Researcher: The starting design is a nanobody against a CMP/dCMP-type deaminase domain-containing protein from unclassified Candidatus Saccharibacteria.

Target: MMRSRDHAKLLEDAIAYTMARYEPNRHHVICVLATGRKLYRASHLDTSGGLDVCAEPIALSNAISEGDEDFVSLISVAWDGNDDTEPWVITPCGNCRQILSEYAPNLRVIIDGDTLETATIAELLPYPYSK

Starting nanobody: QVQLVESGGGLVQAGGSLRLSCAASERTRSPVVRGWFRQAPGKEREFVAAIRLLLDTTDYADSVKGRFTISRDNNKNTISLQMNSLKPEDTAVYYCAAGPPLTDDYRPEDFKHWGQGTQVTVSS

How does it sit?

Modeller: It has no reliable pose. All structures and binding outcomes here are computed, not measured. Numbering runs sequentially along each chain, and substitutions are always in the binder.

Researcher: Take V32H+G99N+L102Y, in CDR1 and CDR3, where no contacts can be assigned. Is it likely to gain or lose affinity?

Modeller: Likely to lose it, so the start remains the incumbent, our best so far. The mutant also lacks a dependable pose, leaving no contacts to explain why.

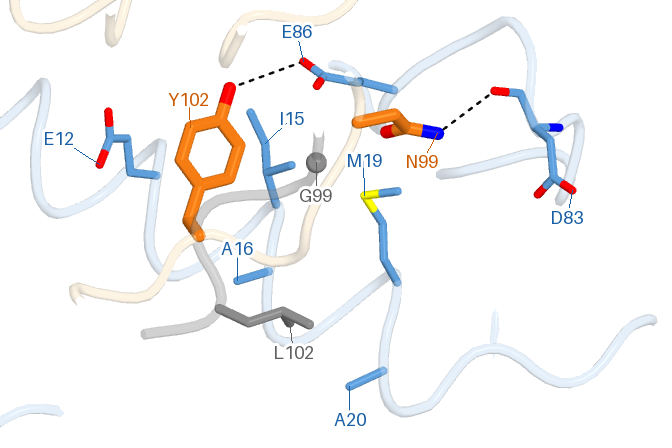
L102Y and G99N (old side chains gray, new orange) with target Ala16, Met19 and Glu86 (blue). In every panel, a dashed line is a polar contact in that particular model; only those that persist from model to model count as bonds in the text.

Researcher: How does R29L+P31R, in CDR1 of that unplaced start, rank?

Modeller: Above it in predicted binding, becoming the incumbent. A pose emerges, with Leu29 against target Glu86. Arg31 lies against target Ile15, Glu86 and Gly113, hydrogen-bonds through its backbone to Glu86, bonds to the Pro87 and Gly113 backbones, and salt-bridges Asp114. Arginine's long, positive side chain plausibly anchors these acidic loops, though neither substitution is isolated.

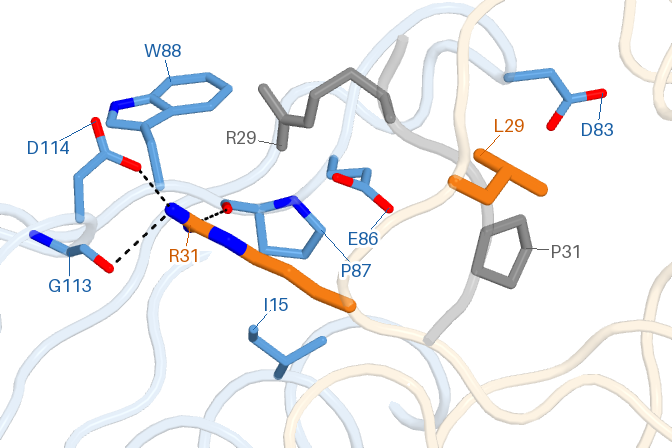
P31R and R29L with target Glu86, Pro87, Gly113 and Asp114, the old binder overlaid on the new pose.

Researcher: In S30R+L54R, Ser30 hydrogen-bonds to target Glu86, and CDR2's Leu54 rests on the target's helical Leu11 and Glu12. What is the outcome?

Modeller: Severely impaired binding is predicted, with no trustworthy pose. Putting a charge against Leu11 may be costly.

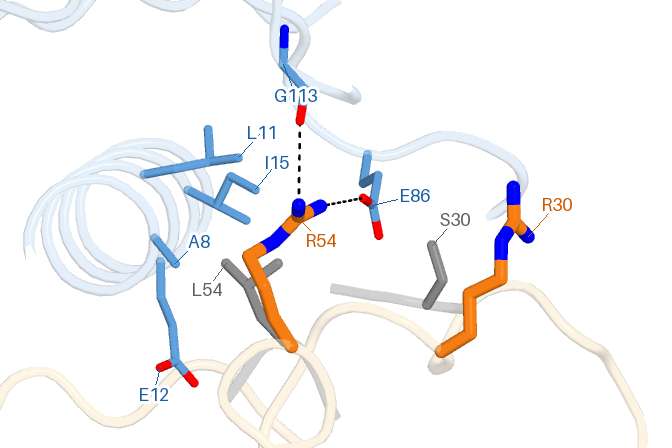
L54R and S30R with target Leu11, Glu12 and Glu86.

Researcher: L55T+P101L replaces Leu55, on target Ala8, Lys9 and Glu12, and CDR3's Pro101, on target Glu12, Ile15 and Ala16. Better or worse?

Modeller: About the same in the prediction, so the incumbent stays. Thr55 keeps Ala8 and Lys9, while Leu101 only grazes Ala16. Binder Thr28 picks up target Asp84 and Thr85, and binder Arg52 reaches Glu12, perhaps compensating.

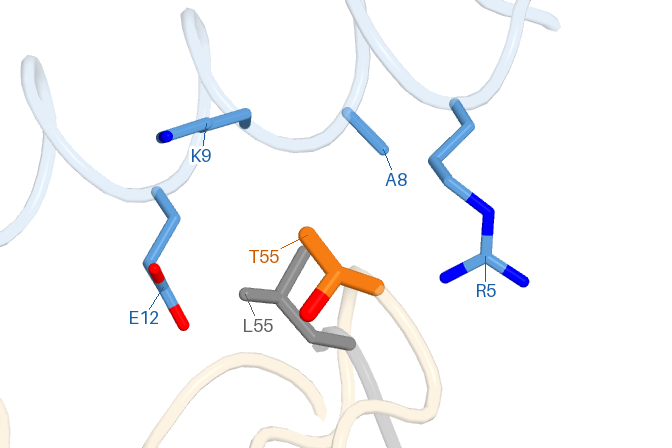
L55T with target Ala8, Lys9 and Glu12.

Researcher: L29V+L55F+P100S changes Leu55 again, plus Leu29 on target Glu86 and Pro100 on target Met19. Gain or loss?

Modeller: Likely a large loss of affinity, and the pose becomes uncertain. Phenylalanine may crowd the helix, or polar serine may suit methionine poorly.

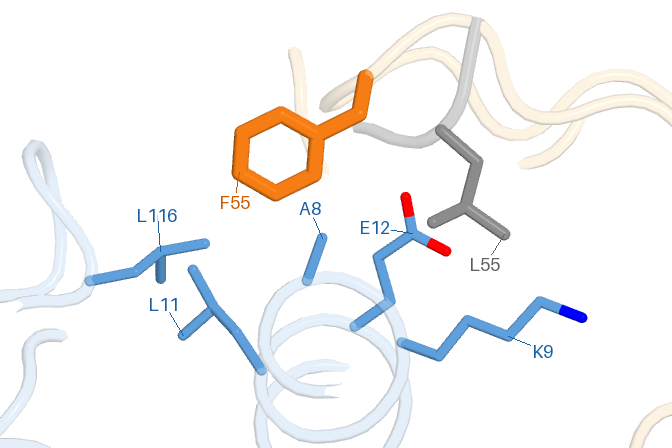
L55F with target Ala8, Lys9 and Glu12.

Researcher: Where does L29P+P101L+L102A+P108Q rank? Leu29 and Pro101 sit as before, Leu102 brushes target Ala16, and Pro108 has no stable contact.

Modeller: Far below the incumbent in predicted binding, without a reliable pose. P101L was tolerated earlier, so suspicion falls on the others, which could reshape the loops or remove nonpolar surface.

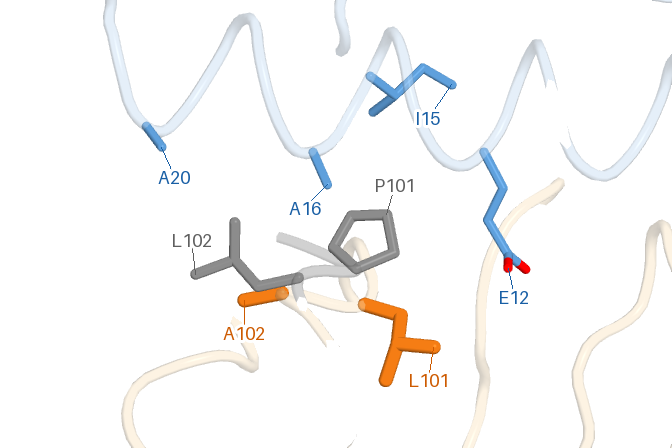
P101L and L102A with target Ile15, Ala16 and Ala20.

Researcher: R31N+L54W replaces Arg31, with its bond network, and Leu54, on target Leu11 and Glu12. What happens?

Modeller: Computed binding is badly impaired, and no pose is dependable. Asparagine lacks the reach and charge for the salt bridge to target Asp114, and tryptophan may be too large.

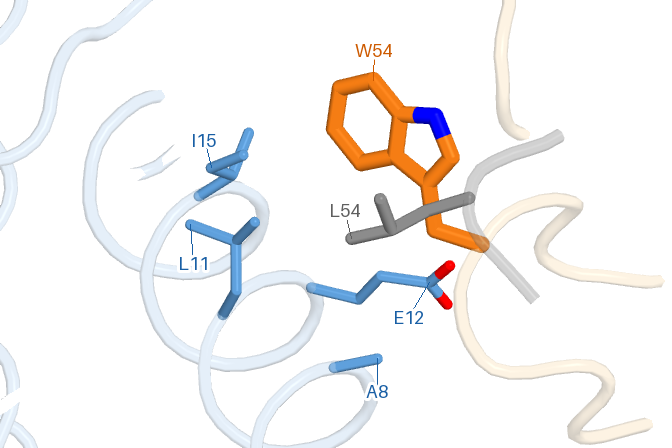
L54W with target Ala8, Leu11 and Glu12.

Researcher: Would S30M+P101A bind better or worse? Ser30 bonds to target Glu86, and Pro101 contacts target Glu12, Ile15 and Ala16.

Modeller: Neither, by the prediction, so nothing carries forward. Met30 retains the backbone bond to Glu86, Ala101 keeps Glu12, and binder Leu102 gains target Ala20. Both original side chains look dispensable.

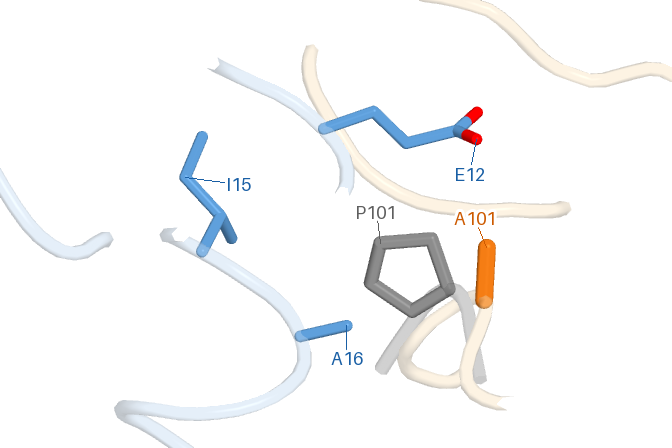
P101A with target Glu12, Ile15 and Ala16.

Researcher: S30D+R31V+L54H+L55K alters Ser30 and Arg31, both bonded to target Glu86, and both CDR2 leucines on the helix. Does affinity rise or fall?

Modeller: It probably falls sharply, with no credible pose. Losing arginine, adding negative charge near acidic loops and making the leucines polar could each contribute.

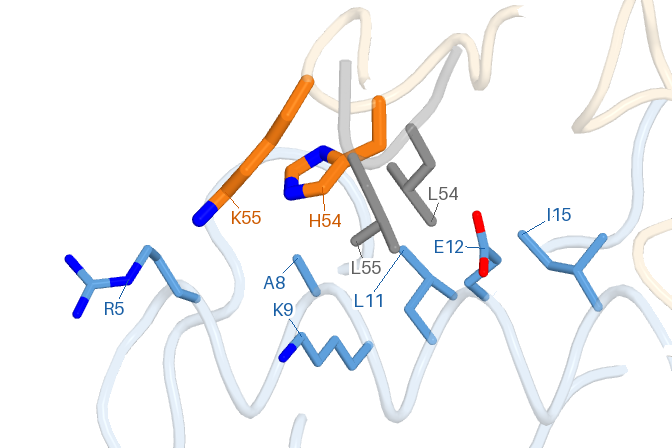
L54H and L55K with target Ala8, Lys9, Leu11 and Glu12, the mutant overlaid on the earlier pose.

Researcher: How would you rank L29Y+P101L+T103D+K112R? Leu29 lies on target Glu86, Pro101 on the helix, Thr103 has no lasting contact, and Lys112 skims target Trp79.

Modeller: Above the incumbent in predicted binding, so all four carry forward. Arg112 presses on target Met19 and salt-bridges Asp83, while binder Leu102 gains target Tyr17. Tyr29 and Leu101 make only glancing contacts, and Asp103 nothing steady. The new charge pair is a plausible, unisolated cause.

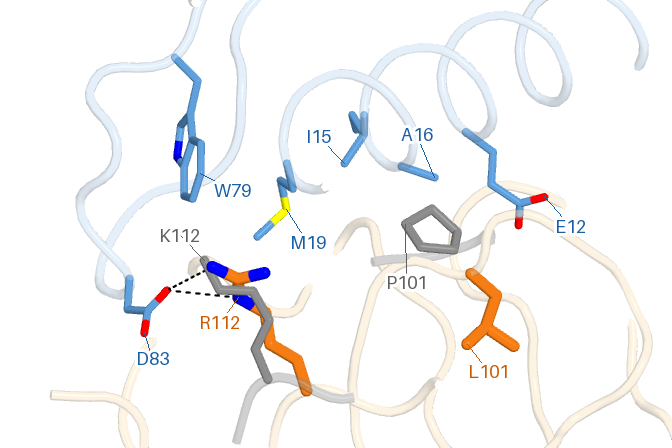
K112R and P101L with target Ala16, Met19, Trp79 and Asp83.

Researcher: In S30T+L54Y+L101T+H113A, Leu54 rests on target Leu11 and Glu12, while Ser30, Leu101 and His113 graze target Glu86, Ala16 and Asp83 respectively. What results?

Modeller: Greatly impaired binding is expected. Thr30 hydrogen-bonds to Glu86, Thr101 still grazes Ala16, and Ala113 loses contact. Tyr54 meets target Ala8, Leu11 and Leu116. Its bulk may shift the binder, since Arg31 stops packing against Glu86 and Arg112 leaves target Met19.

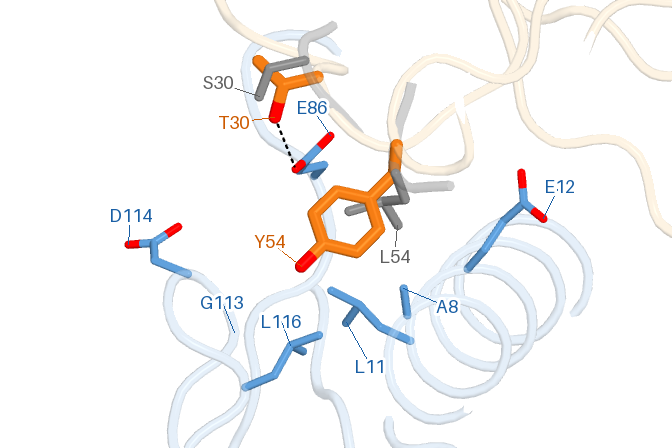
L54Y and S30T with target Ala8, Leu11, Glu86 and Leu116.

Researcher: S30Y+H113Y enlarges two residues that lightly touch target Glu86 and Asp83. Better or worse?

Modeller: Predicted binding is about equal, and the incumbent stands. Tyr113 settles against Asp83 and Tyr30 brushes target Asp114. Binder Arg31 loses target Ile15 and its backbone bond to Glu86, possibly cancelling any benefit.

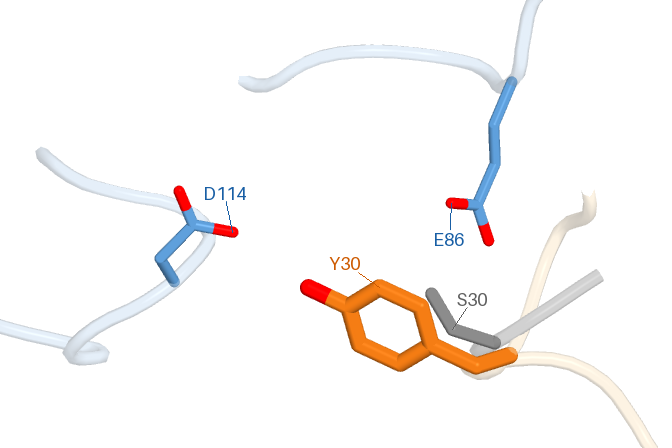
S30Y with target Glu86 and Asp114.

Researcher: With S30I+P100I+D104F, Pro100 sits on target Ala16 and Met19, while Ser30 and Asp104 skim target Glu86 and Lys9. Gain or loss?

Modeller: Likely a steep loss, with the pose unresolved. Both mutants replacing Pro100 fare badly, hinting that its rigid ring matters beyond being nonpolar.

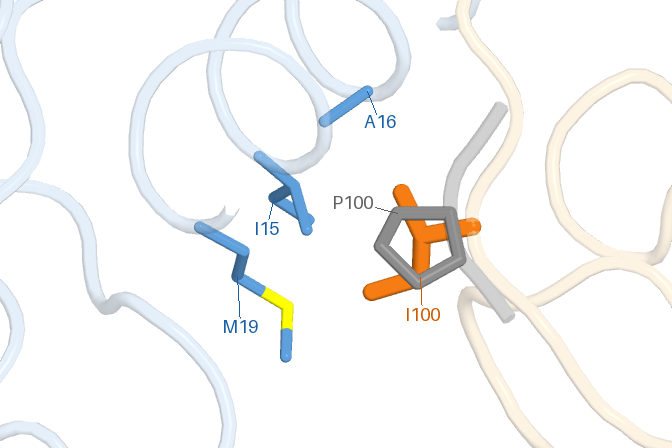
P100I with target Ile15, Ala16 and Met19.

Researcher: Where does S30K+V32L+D104G rank? Ser30 and Val32 just reach target Glu86, and Asp104 just reaches target Lys9.

Modeller: Higher in predicted binding, making it the incumbent. Lys30 salt-bridges target Asp114, Leu32 lies against target Met19 and Glu86, and both backbones hydrogen-bond to Glu86. Gly104 has no stable contact. Binder Asp103 bonds to target Tyr17 but nears the like-charged Asp13. Added positive charge and nonpolar reach probably help, although the earlier mutant containing Arg30 shows that charge alone guarantees nothing.

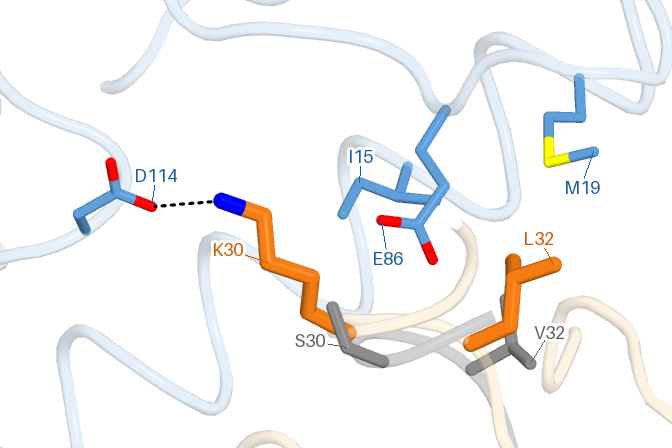
V32L and S30K with target Met19, Glu86 and Asp114.

Researcher: Consider Y29H+L55K+L101F+L102V. Tyr29 bonds to the target's Asp83 backbone and lies on Glu86. Leu55 covers target Ala8 and Lys9, Leu101 grazes Glu12 and Ala16, and Leu102 covers Ala16, Tyr17 and Ala20. The outcome?

Modeller: Heavily impaired binding is predicted, without a reliable pose. Lys55 may repel target Lys9, and the shorter Val102 may cover less of the helix.

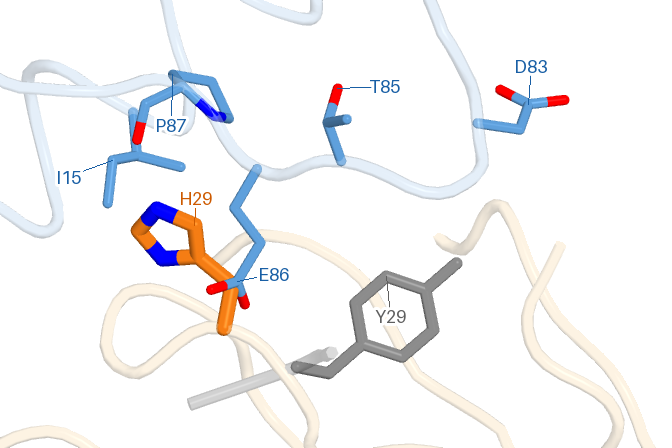
Y29H with target Asp83 and Glu86, the mutant overlaid on the earlier pose.

Researcher: T28Y+R112P replaces Thr28, brushing target Asp84 and Glu86, and Arg112, on target Met19 and Asp83. Better or worse?

Modeller: Worse, by the prediction. Neither new residue holds a contact, though binder Leu55 regains target Glu12. Losing the Asp83 salt bridge and Met19 packing is the likeliest reason.

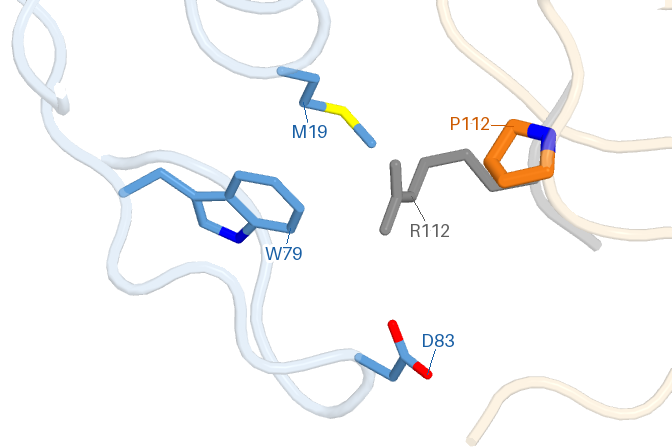
R112P with target Met19, Trp79 and Asp83.

Researcher: Which design is best overall?

Modeller: The incumbent, carrying R29Y+S30K+P31R+V32L+P101L+T103D+D104G+K112R. Its predicted binding is far better than the start's, with moderate confidence in the interface.

Final nanobody: QVQLVESGGGLVQAGGSLRLSCAASERTYKRLVRGWFRQAPGKEREFVAAIRLLLDTTDYADSVKGRFTISRDNNKNTISLQMNSLKPEDTAVYYCAAGPLLDGDYRPEDFRHWGQGTQVTVSS

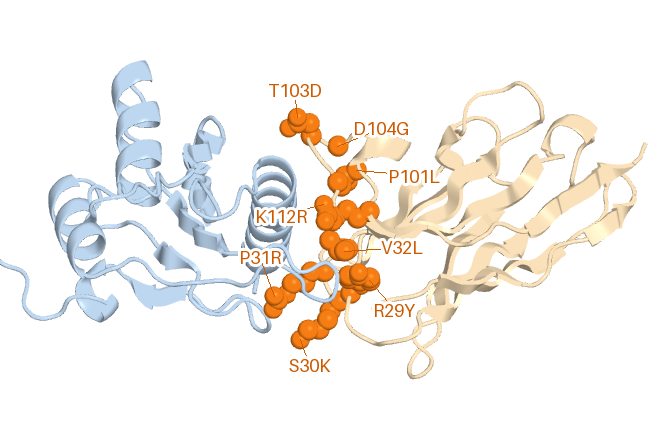
The final complex, target pale blue and binder pale orange, with side chains differing from the start as orange spheres.

Researcher: What does this target want from a binder?

Modeller: The predictions favor positive charge toward its acidic residues. Binder Lys30 and Arg31 pair with target Asp114, Arg112 with Asp83, and Arg52 with Glu12. The backbone at binder positions 30 to 32 bonds to target Glu86, while Tyr29 and His113 bond to the target's Asp83 backbone.

Against the helix, they favor moderately sized nonpolar side chains: binder Leu32 and Pro100 on target Met19, Leu54 on Leu11, Leu55 on Ala8, and Leu102 on Ala16, Tyr17 and Ala20. Binder positions 30 and 101 tolerate variety, and 55 accepts threonine.

They disfavor replacing binder Arg31, Pro100 or Arg112, shrinking Leu102, and putting aromatic or positive side chains at 54 or 55. Every mutant combines substitutions, so these individual preferences remain inferences.